Shaping a minibinder against a cyanobacterial phosphatase-like domain

The target was a beta-lactamase hydrolase-like protein phosphatase-like domain-containing protein from Cyanobacteriota, possibly just one domain of it: MFKNITENLAVGSITDVETLTEIQEKGYKTLIDLCPLAEGNKLDEATMKNLGFDYVSIPVSMQTLNQQTLNSFITAVKESSQPIYTRCASGLRASVFTLITLAMQEHWTEEKYQREFNTLGLQHKPNCPLADFAHTCLTE

The starting design was an 84-residue minibinder: HPEVFGGRGVSRYYRRRMIRRLRRRKRALHRMVDELQAKLMEFEHGDNWPEDDPEYRRIFARIRELNAQIAVIVMLIQELEALE

A model of the two together, with the target as the first chain:
């Protein structure tokens, strides 16, 4: 999966080197990897740097789904060279974190967050920890 | 001339036909990866994203296997294109 959210922010789940090379050739400067090492889908930092990315690792798991991790992500989006490609295993974590970041920067309502999330062809399911996290972040 | 070995033995039309078949297979493998990644999303909707869930890990192992096959196909296409 590779989906543009803005001209400068994309999200997805790409893991193969050939497709990552194409993303870099499109002008993407930074790759933010949300996959924890233990998950087995974390990209190799040296390989990503050799492709031409600035590589940033911000592991998001059930144990790190919290405000401190989100703050690290917001800081990375603000300080990293754009355009930024943020990836995880399915693209769901990447989409949620990127949309929360935009919602905070642009002062979106939770309703607007939900519309943008649904525009990506995604839908939160009942009892989804990512949905609960987004709701908490956007109402506090 | 009767040289049929190496790059000289493979005509442009046979090389292009082989590249087309390899690209079709590459697209099929990518579709399989996309389907497996969609299954991973169902784990992330639940209460449990365990790095040590056997089913979750089997899906990643399968994705890695498919990506290794894609990498071989990419290398073969590059070698054939270099003969043009």
């Amino acid at each position: 999966m590779f989906k543009n959210i803005t001209e400068n922010l994309a999200v997805g789940s790409i893991t193969d080197v050939e497709t990552l090379t194409e993303i870099q050739e499109k002008g993407y400067k930074t790759l933010i990897d949300l996959c924890p090492l233990a998950e087995g889908n974390k990209l190799d930092e040296a390989t990503m740097k050799n492709l031409g990315f600035d590589y940033v690792s911000i592991p998001v798991s059930m144990q790190t789904l919290n405000q401190q991790t989100l703050n690290s992500f917001i800081t990375a989006v603000k300080e990293s060279s754009q355009p930024i490609y943020t990836r995880c295993a399915s693209g769901l974590r990447a989409s949620v974190f990127t949309l929360i970041t935009l919602a905070m920067q642009e002062h979106w309502t939770e309703e607007k967050y939900q519309r943008e999330f649904n525009t990506l062809g995604l839908q939160h399911k009942p009892n989804c920890p990512l949905a609960d996290f987004a709701h908490t972040c956007l109402t506090e | 001339h009767p040289e049929v070995f190496g790059g000289r033995g493979v005509s442009r039309y046979y090389r292009r036909r082989m590249i087309r078949r390899l690209r079709r297979r590459k697209r099929a493998l990518h579709r399989m990866v996309d389907e497996l990644q969609a299954k991973l999303m169902e784990f992330e909707h639940g209460d449990n994203w365990p790095e040590d869930d056997p089913e979750y890990r089997r899906i990643f192992a399968r994705i890695r296997e498919l990506n290794a096959q894609i990498a071989v196909i990419v290398m073969l296409i590059q070698e054939l294109e270099a003969l043009e």

All the structures and binding outcomes here came from computation, not measurement.

The site combined target loops, bearing S13, T15, D16, S61, M62, A89, S90 and K125, with helical residues such as E18, E39, L92 and R93. The binder met it with two helices and the loop between them. Each mutant was built on the best design so far, the working design, and compared with it.

Mutant 1 changed E to D at position 44, in the binder's first helix. E44 had formed a salt bridge with target R93 and a hydrogen bond to S90, despite lying near the like-charged E39. Predicted binding diminished, and the substitution was dropped. No reliable pose emerged. Aspartate keeps the charge but is one carbon shorter, so it may have fallen short of those partners.

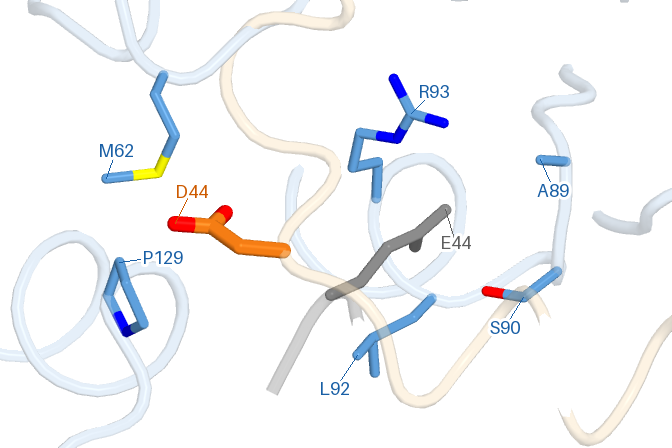
E to D at position 44, laid onto the earlier pose near target S90 and R93, with the old side chain gray, the new one orange and target residues blue. The close-ups each come from a single predicted structure, whose polar contacts are dashed; only those that persist from model to model count as bonds in the text.

Mutant 2 changed W to I at position 49, in the connecting loop. W49 had rested against target S61, M62, L65, R93 and L130. The takeaway was that modelled binding deteriorated, so tryptophan stayed. The binder could not be placed with confidence. Isoleucine is also hydrophobic, but probably too small to cover the same surface.

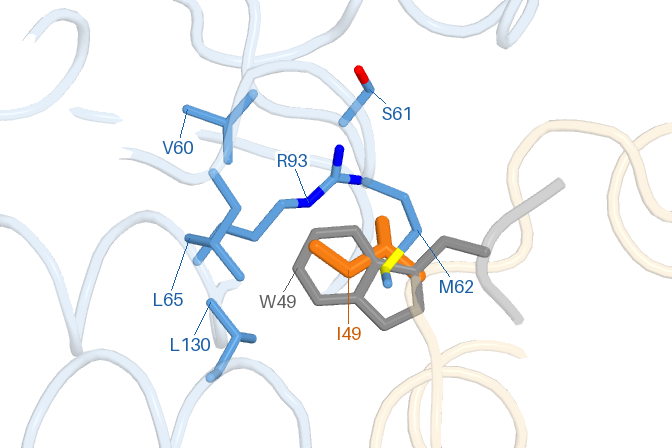
W to I at position 49, with target S61, M62, L65, R93 and L130.

Mutant 3 combined H to R at position 30, in the first helix, with I to N at position 63, in the second. H30 had leaned on target D16, while I63 only grazed T15. This was probably a worse binder, by prediction, and was set aside. Its pose was uncertain, and the pair alone could not show which substitution was responsible.

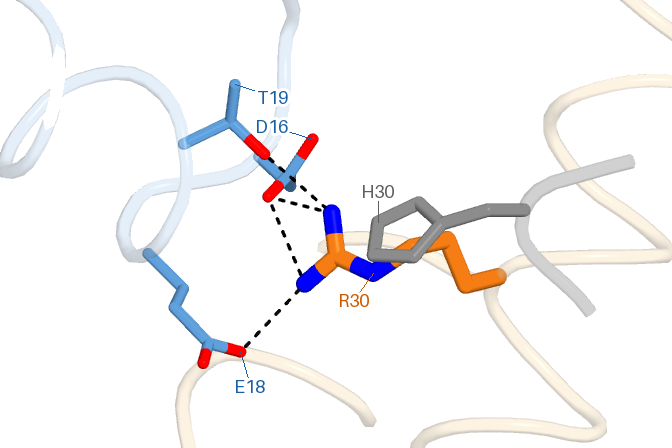
H to R at position 30, with target D16, E18 and T19.

Mutant 4 changed H to F at position 45, D to M at position 47 and V to I at position 74. H45 had contacted target L92 and K125, loop residue D47 had brushed M62, N127 and P129, and V74 had met E18. Introducing the three lowered predicted binding, and none was kept. Without a dependable pose, the loss could not be traced to any one of these more hydrophobic side chains.

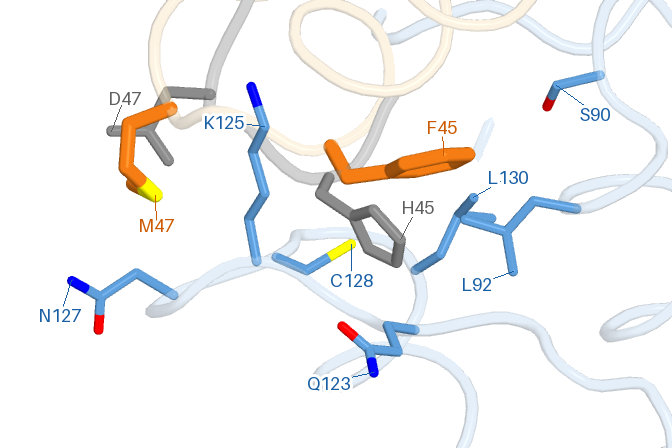
H to F at position 45 and D to M at position 47, with target L92, K125 and N127.

Mutant 5 changed E to W at position 44, replacing the partner of target S90 and R93. Computed binding diminished, and glutamate remained. Again there was no trustworthy pose. Tryptophan is bulky and cannot form a salt bridge, so together with the aspartate result, this suggested that both charge and reach mattered.

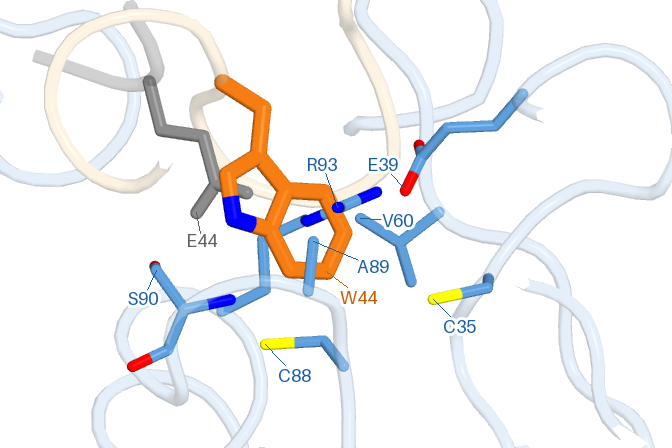
E to W at position 44, laid onto the earlier pose near target E39, S90 and R93.

Mutant 6 changed E to P at position 51, where the loop glutamate had lain against target A38 and E39. Here predicted binding improved, and this became the working design. P51 made no lasting contact with the target. The benefit may have come from removing a negative charge beside E39, or from stiffening the loop.

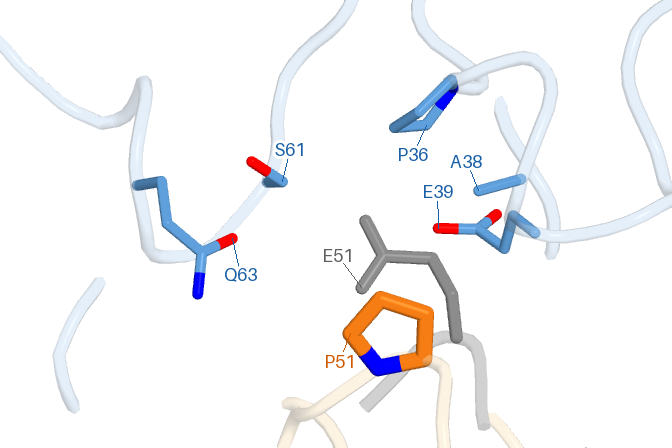
E to P at position 51, with target A38 and E39.

Mutant 7 paired Q to M at position 37 with I to V at position 63. Q37, in the first helix, had hydrogen-bonded to both the side chain and backbone of target S13, and I63 had been marginal to the interface. The model marked this as probably a much worse binder, and it was discarded. No convincing pose was found. Methionine cannot reproduce those hydrogen bonds, a plausible cause, though the valine may have contributed.

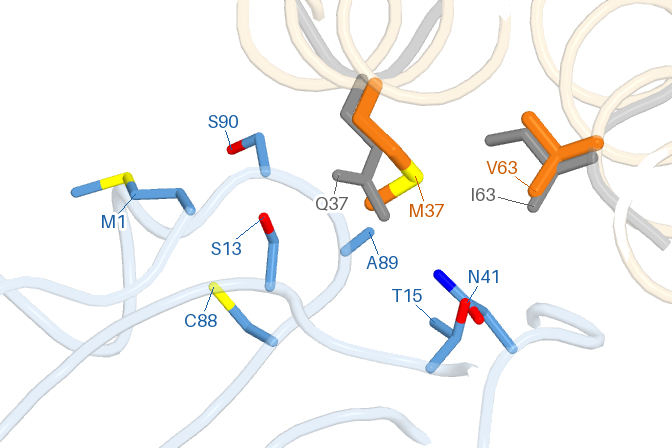
Q to M at position 37 and I to V at position 63, laid onto the earlier pose near target S13, T15 and A89.

Mutant 8 made H to R at position 30 on its own, replacing the histidine against target D16. Introducing it left predicted binding about the same, and the working design stood. R30 formed salt bridges with D16 and E18 and a hydrogen bond to T19. Elsewhere, binder H45 gained contact with target C128, while binder R64 lost its hydrogen bond to the backbone of G40. These changes may have offset one another. In hindsight, the asparagine looked the likelier problem in mutant 3.

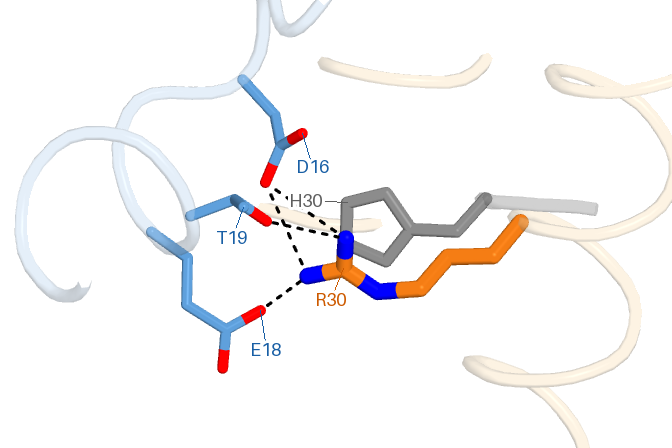
H to R at position 30, with target D16, E18 and T19.

Mutant 9 changed F to L at position 60, in the second helix, where the ring had covered target E39, N41 and A89. Modelled binding diminished, so the substitution was not adopted. L60 reached only N41. Binder H45 also lost target L92, although W49 picked up V60. The smaller side chain apparently left less surface packed in this setting.

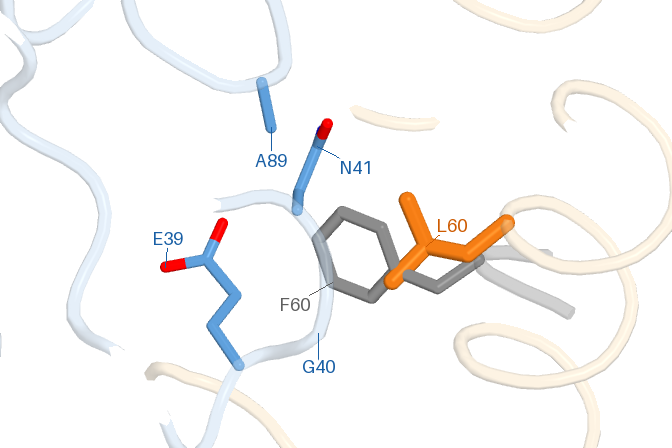
F to L at position 60, with target E39, N41 and A89.

Mutant 10 changed L to N at position 40, in the first helix. L40 had sat against target A89. The upshot was that predicted binding deteriorated sharply, and leucine was retained. The complex had no well-supported pose. A polar amide probably made a poor partner for alanine's methyl group, and asparagine also favors helices less than leucine does.

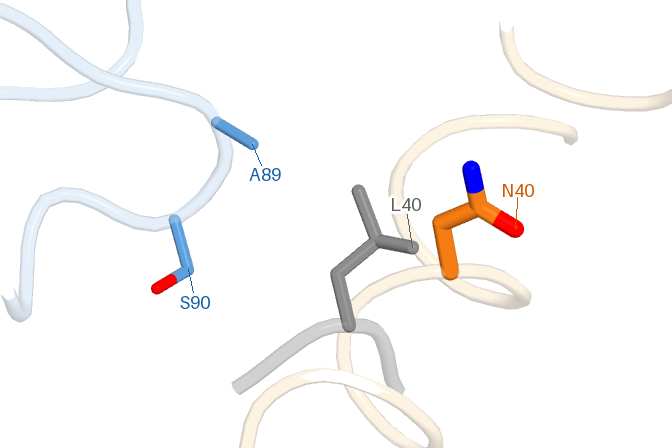
L to N at position 40, with target A89 and S90.

Mutant 11 combined H to Q at position 45 with F to L at position 60. H45 had touched target L92 and K125, and F60 had touched E39, N41 and A89. The calculation pointed to a probably better binder, and both substitutions entered the working design. Q45 kept the histidine's contacts, added C128, and hydrogen-bonded to the backbone of Q123 and K125. L60 met E39 and N41, while binder W49 lost target L130. Since the leucine alone had hurt, glutamine likely drove the gain, its flexible amide suiting the target's loop backbone.

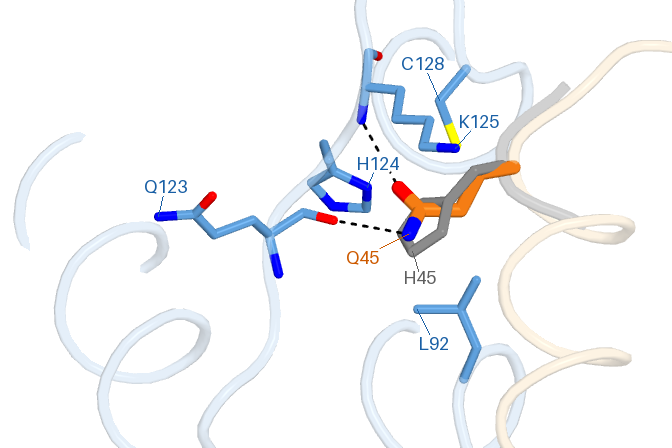
H to Q at position 45, with target L92, Q123, K125 and C128.

Mutant 12 changed E to M at position 84, the binder's last residue, which had no regular contact with the target. Introducing methionine left computed binding essentially intact, and it was not carried forward. M84 made no stable contact either, as suited a position away from the site.

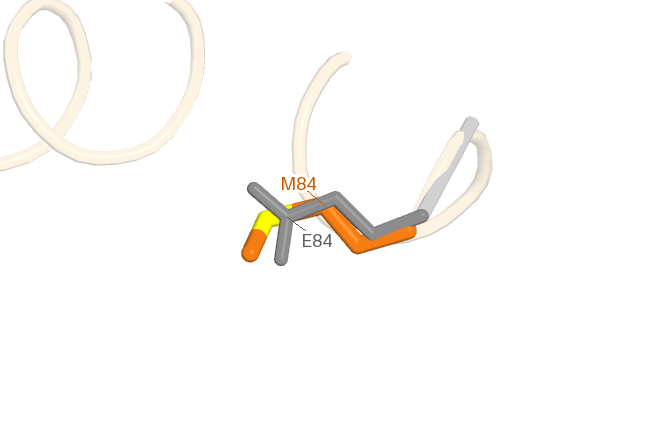
E to M at position 84, with no target residue near enough to draw.

Mutant 13 changed Q to T at position 37, Q to V at position 45 and N to Y at position 67. These residues had hydrogen-bonded to target S13, the backbone of Q123 and K125, and T15, respectively. Predicted binding diminished, and all three were dropped. T37 now lay against S90, V45 against K125 and C128, and Y67 against D16. Binder W49 regained L130, and L60 lost E39. Trading hydrogen bonds for simple packing was the likely cost, though no single position could be blamed.

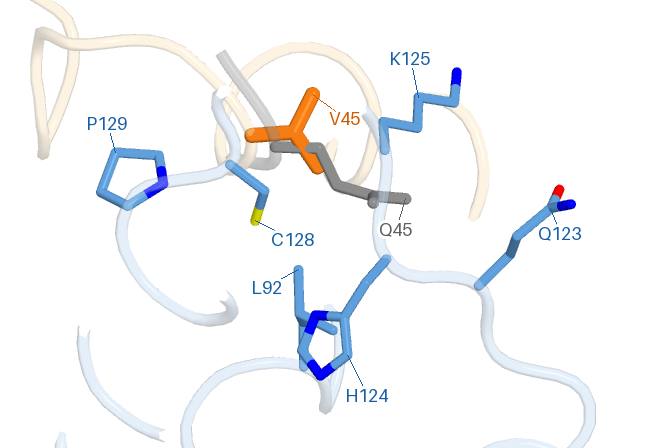
Q to V at position 45, with target L92, Q123, K125 and C128.

Mutant 14 changed G to P at position 46, a loop residue that had only skimmed target P129. The result was that modelled binding deteriorated greatly, so glycine stayed. No pose could be trusted. Glycine allows backbone angles that proline forbids, and the loop may have needed them to position Q45 and W49.

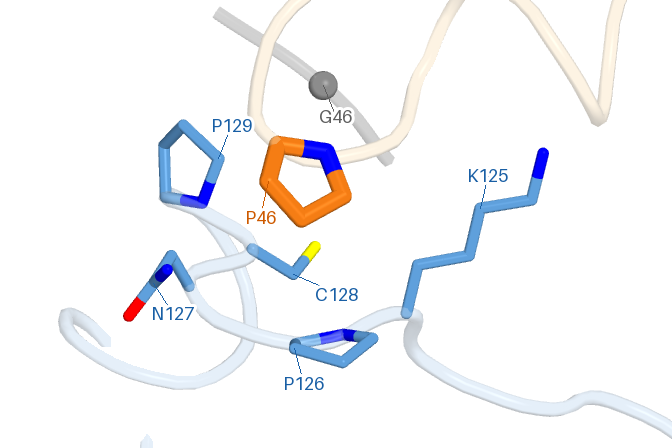
G to P at position 46, with target N127, C128 and P129.

Mutant 15 changed H to R at position 30, N to T at position 67 and A to D at position 71. H30 had contacted target D16, N67 had hydrogen-bonded to T15, and A71, in the second helix, had no consistent partner. By prediction this was probably a far better binder, and it became the working design. R30 formed a salt bridge with D16. T67 kept the hydrogen bond and packed against T15 and D16, and binder I70 also reached D16. D71 touched D16 and V17 and hydrogen-bonded to the backbone of V17, despite sharing D16's charge. Arginine alone had been neutral earlier, so the gain may have involved the closer fit of the second helix, perhaps with R30 easing the repulsion.

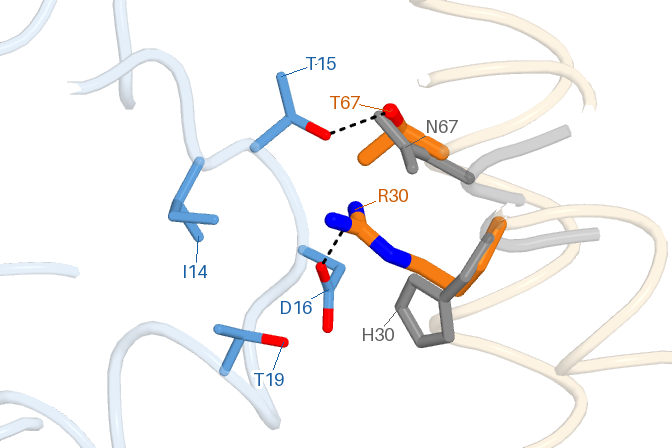
H to R at position 30 and N to T at position 67, with target T15 and D16.

Mutant 16 changed Q to P at position 45, W to P at position 49 and P to T at position 50. Q45 had engaged target L92, K125, C128 and the backbone of Q123. W49 had covered S61, M62, R93 and L130, while P50 had no persistent contact. Introducing these lowered predicted binding substantially, and they were rejected. The pose was unresolved. Removing two interface side chains while reshaping the loop could explain that, but the effects were inseparable.

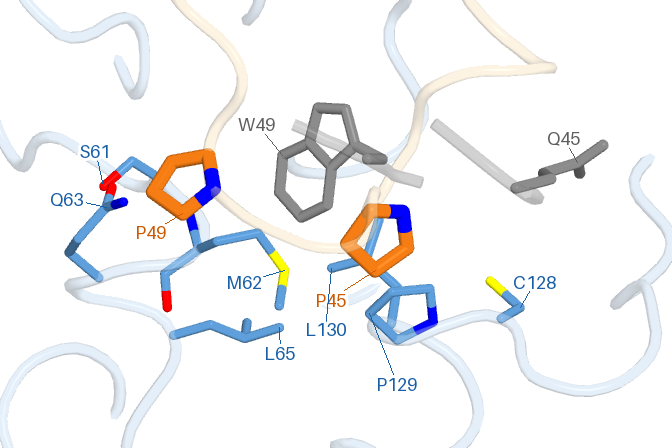
Q to P at position 45 and W to P at position 49, laid onto the earlier pose near target S61, M62, C128 and L130.

Mutant 17 changed N to A at position 48, a loop residue with no settled target contact. Predicted binding was roughly preserved, and the working design was unchanged. A48 also stayed clear of the target. Binder Q45 lost its hydrogen bond to the backbone of Q123, so that bond did not seem essential by itself.

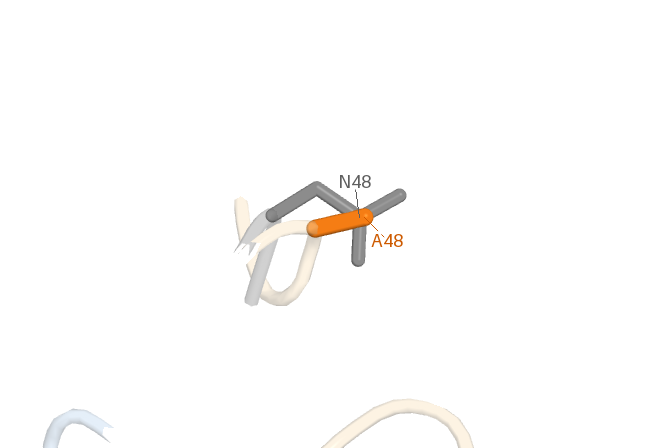
N to A at position 48, with no target residue near enough to draw.

Mutant 18 changed Q to H at position 37, E to W at position 42 and P to V at position 50. Q37 had hydrogen-bonded to target S13 and to the backbone of S13 and A89. E42, in the first helix, had only brushed K125, and P50 had no regular partner. The takeaway was that computed binding deteriorated, and none was kept. H37 retained contact and a hydrogen bond with S13 but lost both backbone bonds. W42 packed against K125 and hydrogen-bonded to it through its own backbone, while V50 made no steady contact. The losses at position 37 may have outweighed those additions, though this was not isolated.

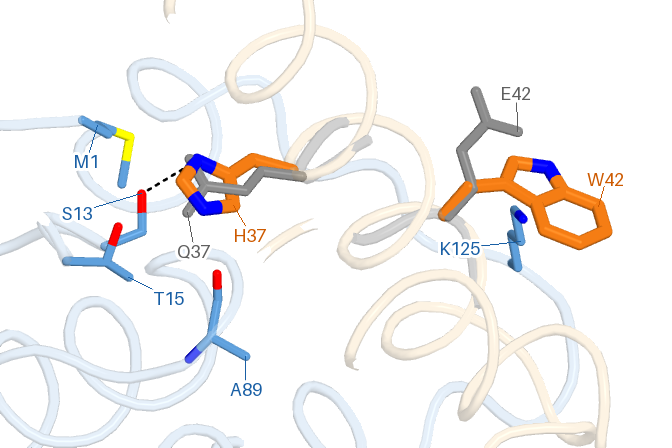
Q to H at position 37 and E to W at position 42, with target S13, A89 and K125.

The best design overall was mutant 15, carrying binder R30, Q45, P51, L60, T67 and D71. It had a confidently modelled interface and was predicted to bind far better than the start: HPEVFGGRGVSRYYRRRMIRRLRRRKRALRRMVDELQAKLMEFEQGDNWPPDDPEYRRILARIRELTAQIDVIVMLIQELEALE

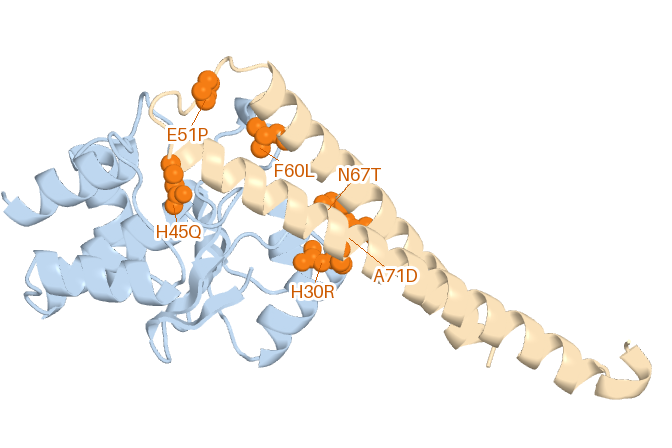
The final complex, with the target pale blue, the binder pale orange and side chains differing from the start as orange spheres.

So what did this target want? In the binder's first helix, the predictions favored hydrophobic leucine at 40 against target A89, and glutamate at 44, long enough to reach S90 and R93. They favored glutamine at 37 and 45, offering amides to the target's backbone, although the evidence came from combined substitutions. Binder K26, M41, R64 and V74 also contributed contacts, but none was tested alone.

In the loop, the predictions favored glycine at 46, a large aromatic at 49 against target M62 and its neighbors, and proline over glutamate at 51. Around target T15, D16 and V17, they favored binder R30, T67 and D71 as a set, supplying a positive charge and short hydrogen-bonding groups. Leucine at 60 was favored only alongside Q45, and the substitutions at 48 and 84 made little difference.

The changes to avoid, on these predictions, were a shorter or bulky uncharged residue at 44, a polar one at 40, a smaller one at 49, proline at 46, and combinations that gave up the hydrogen bonds at 37 and 45.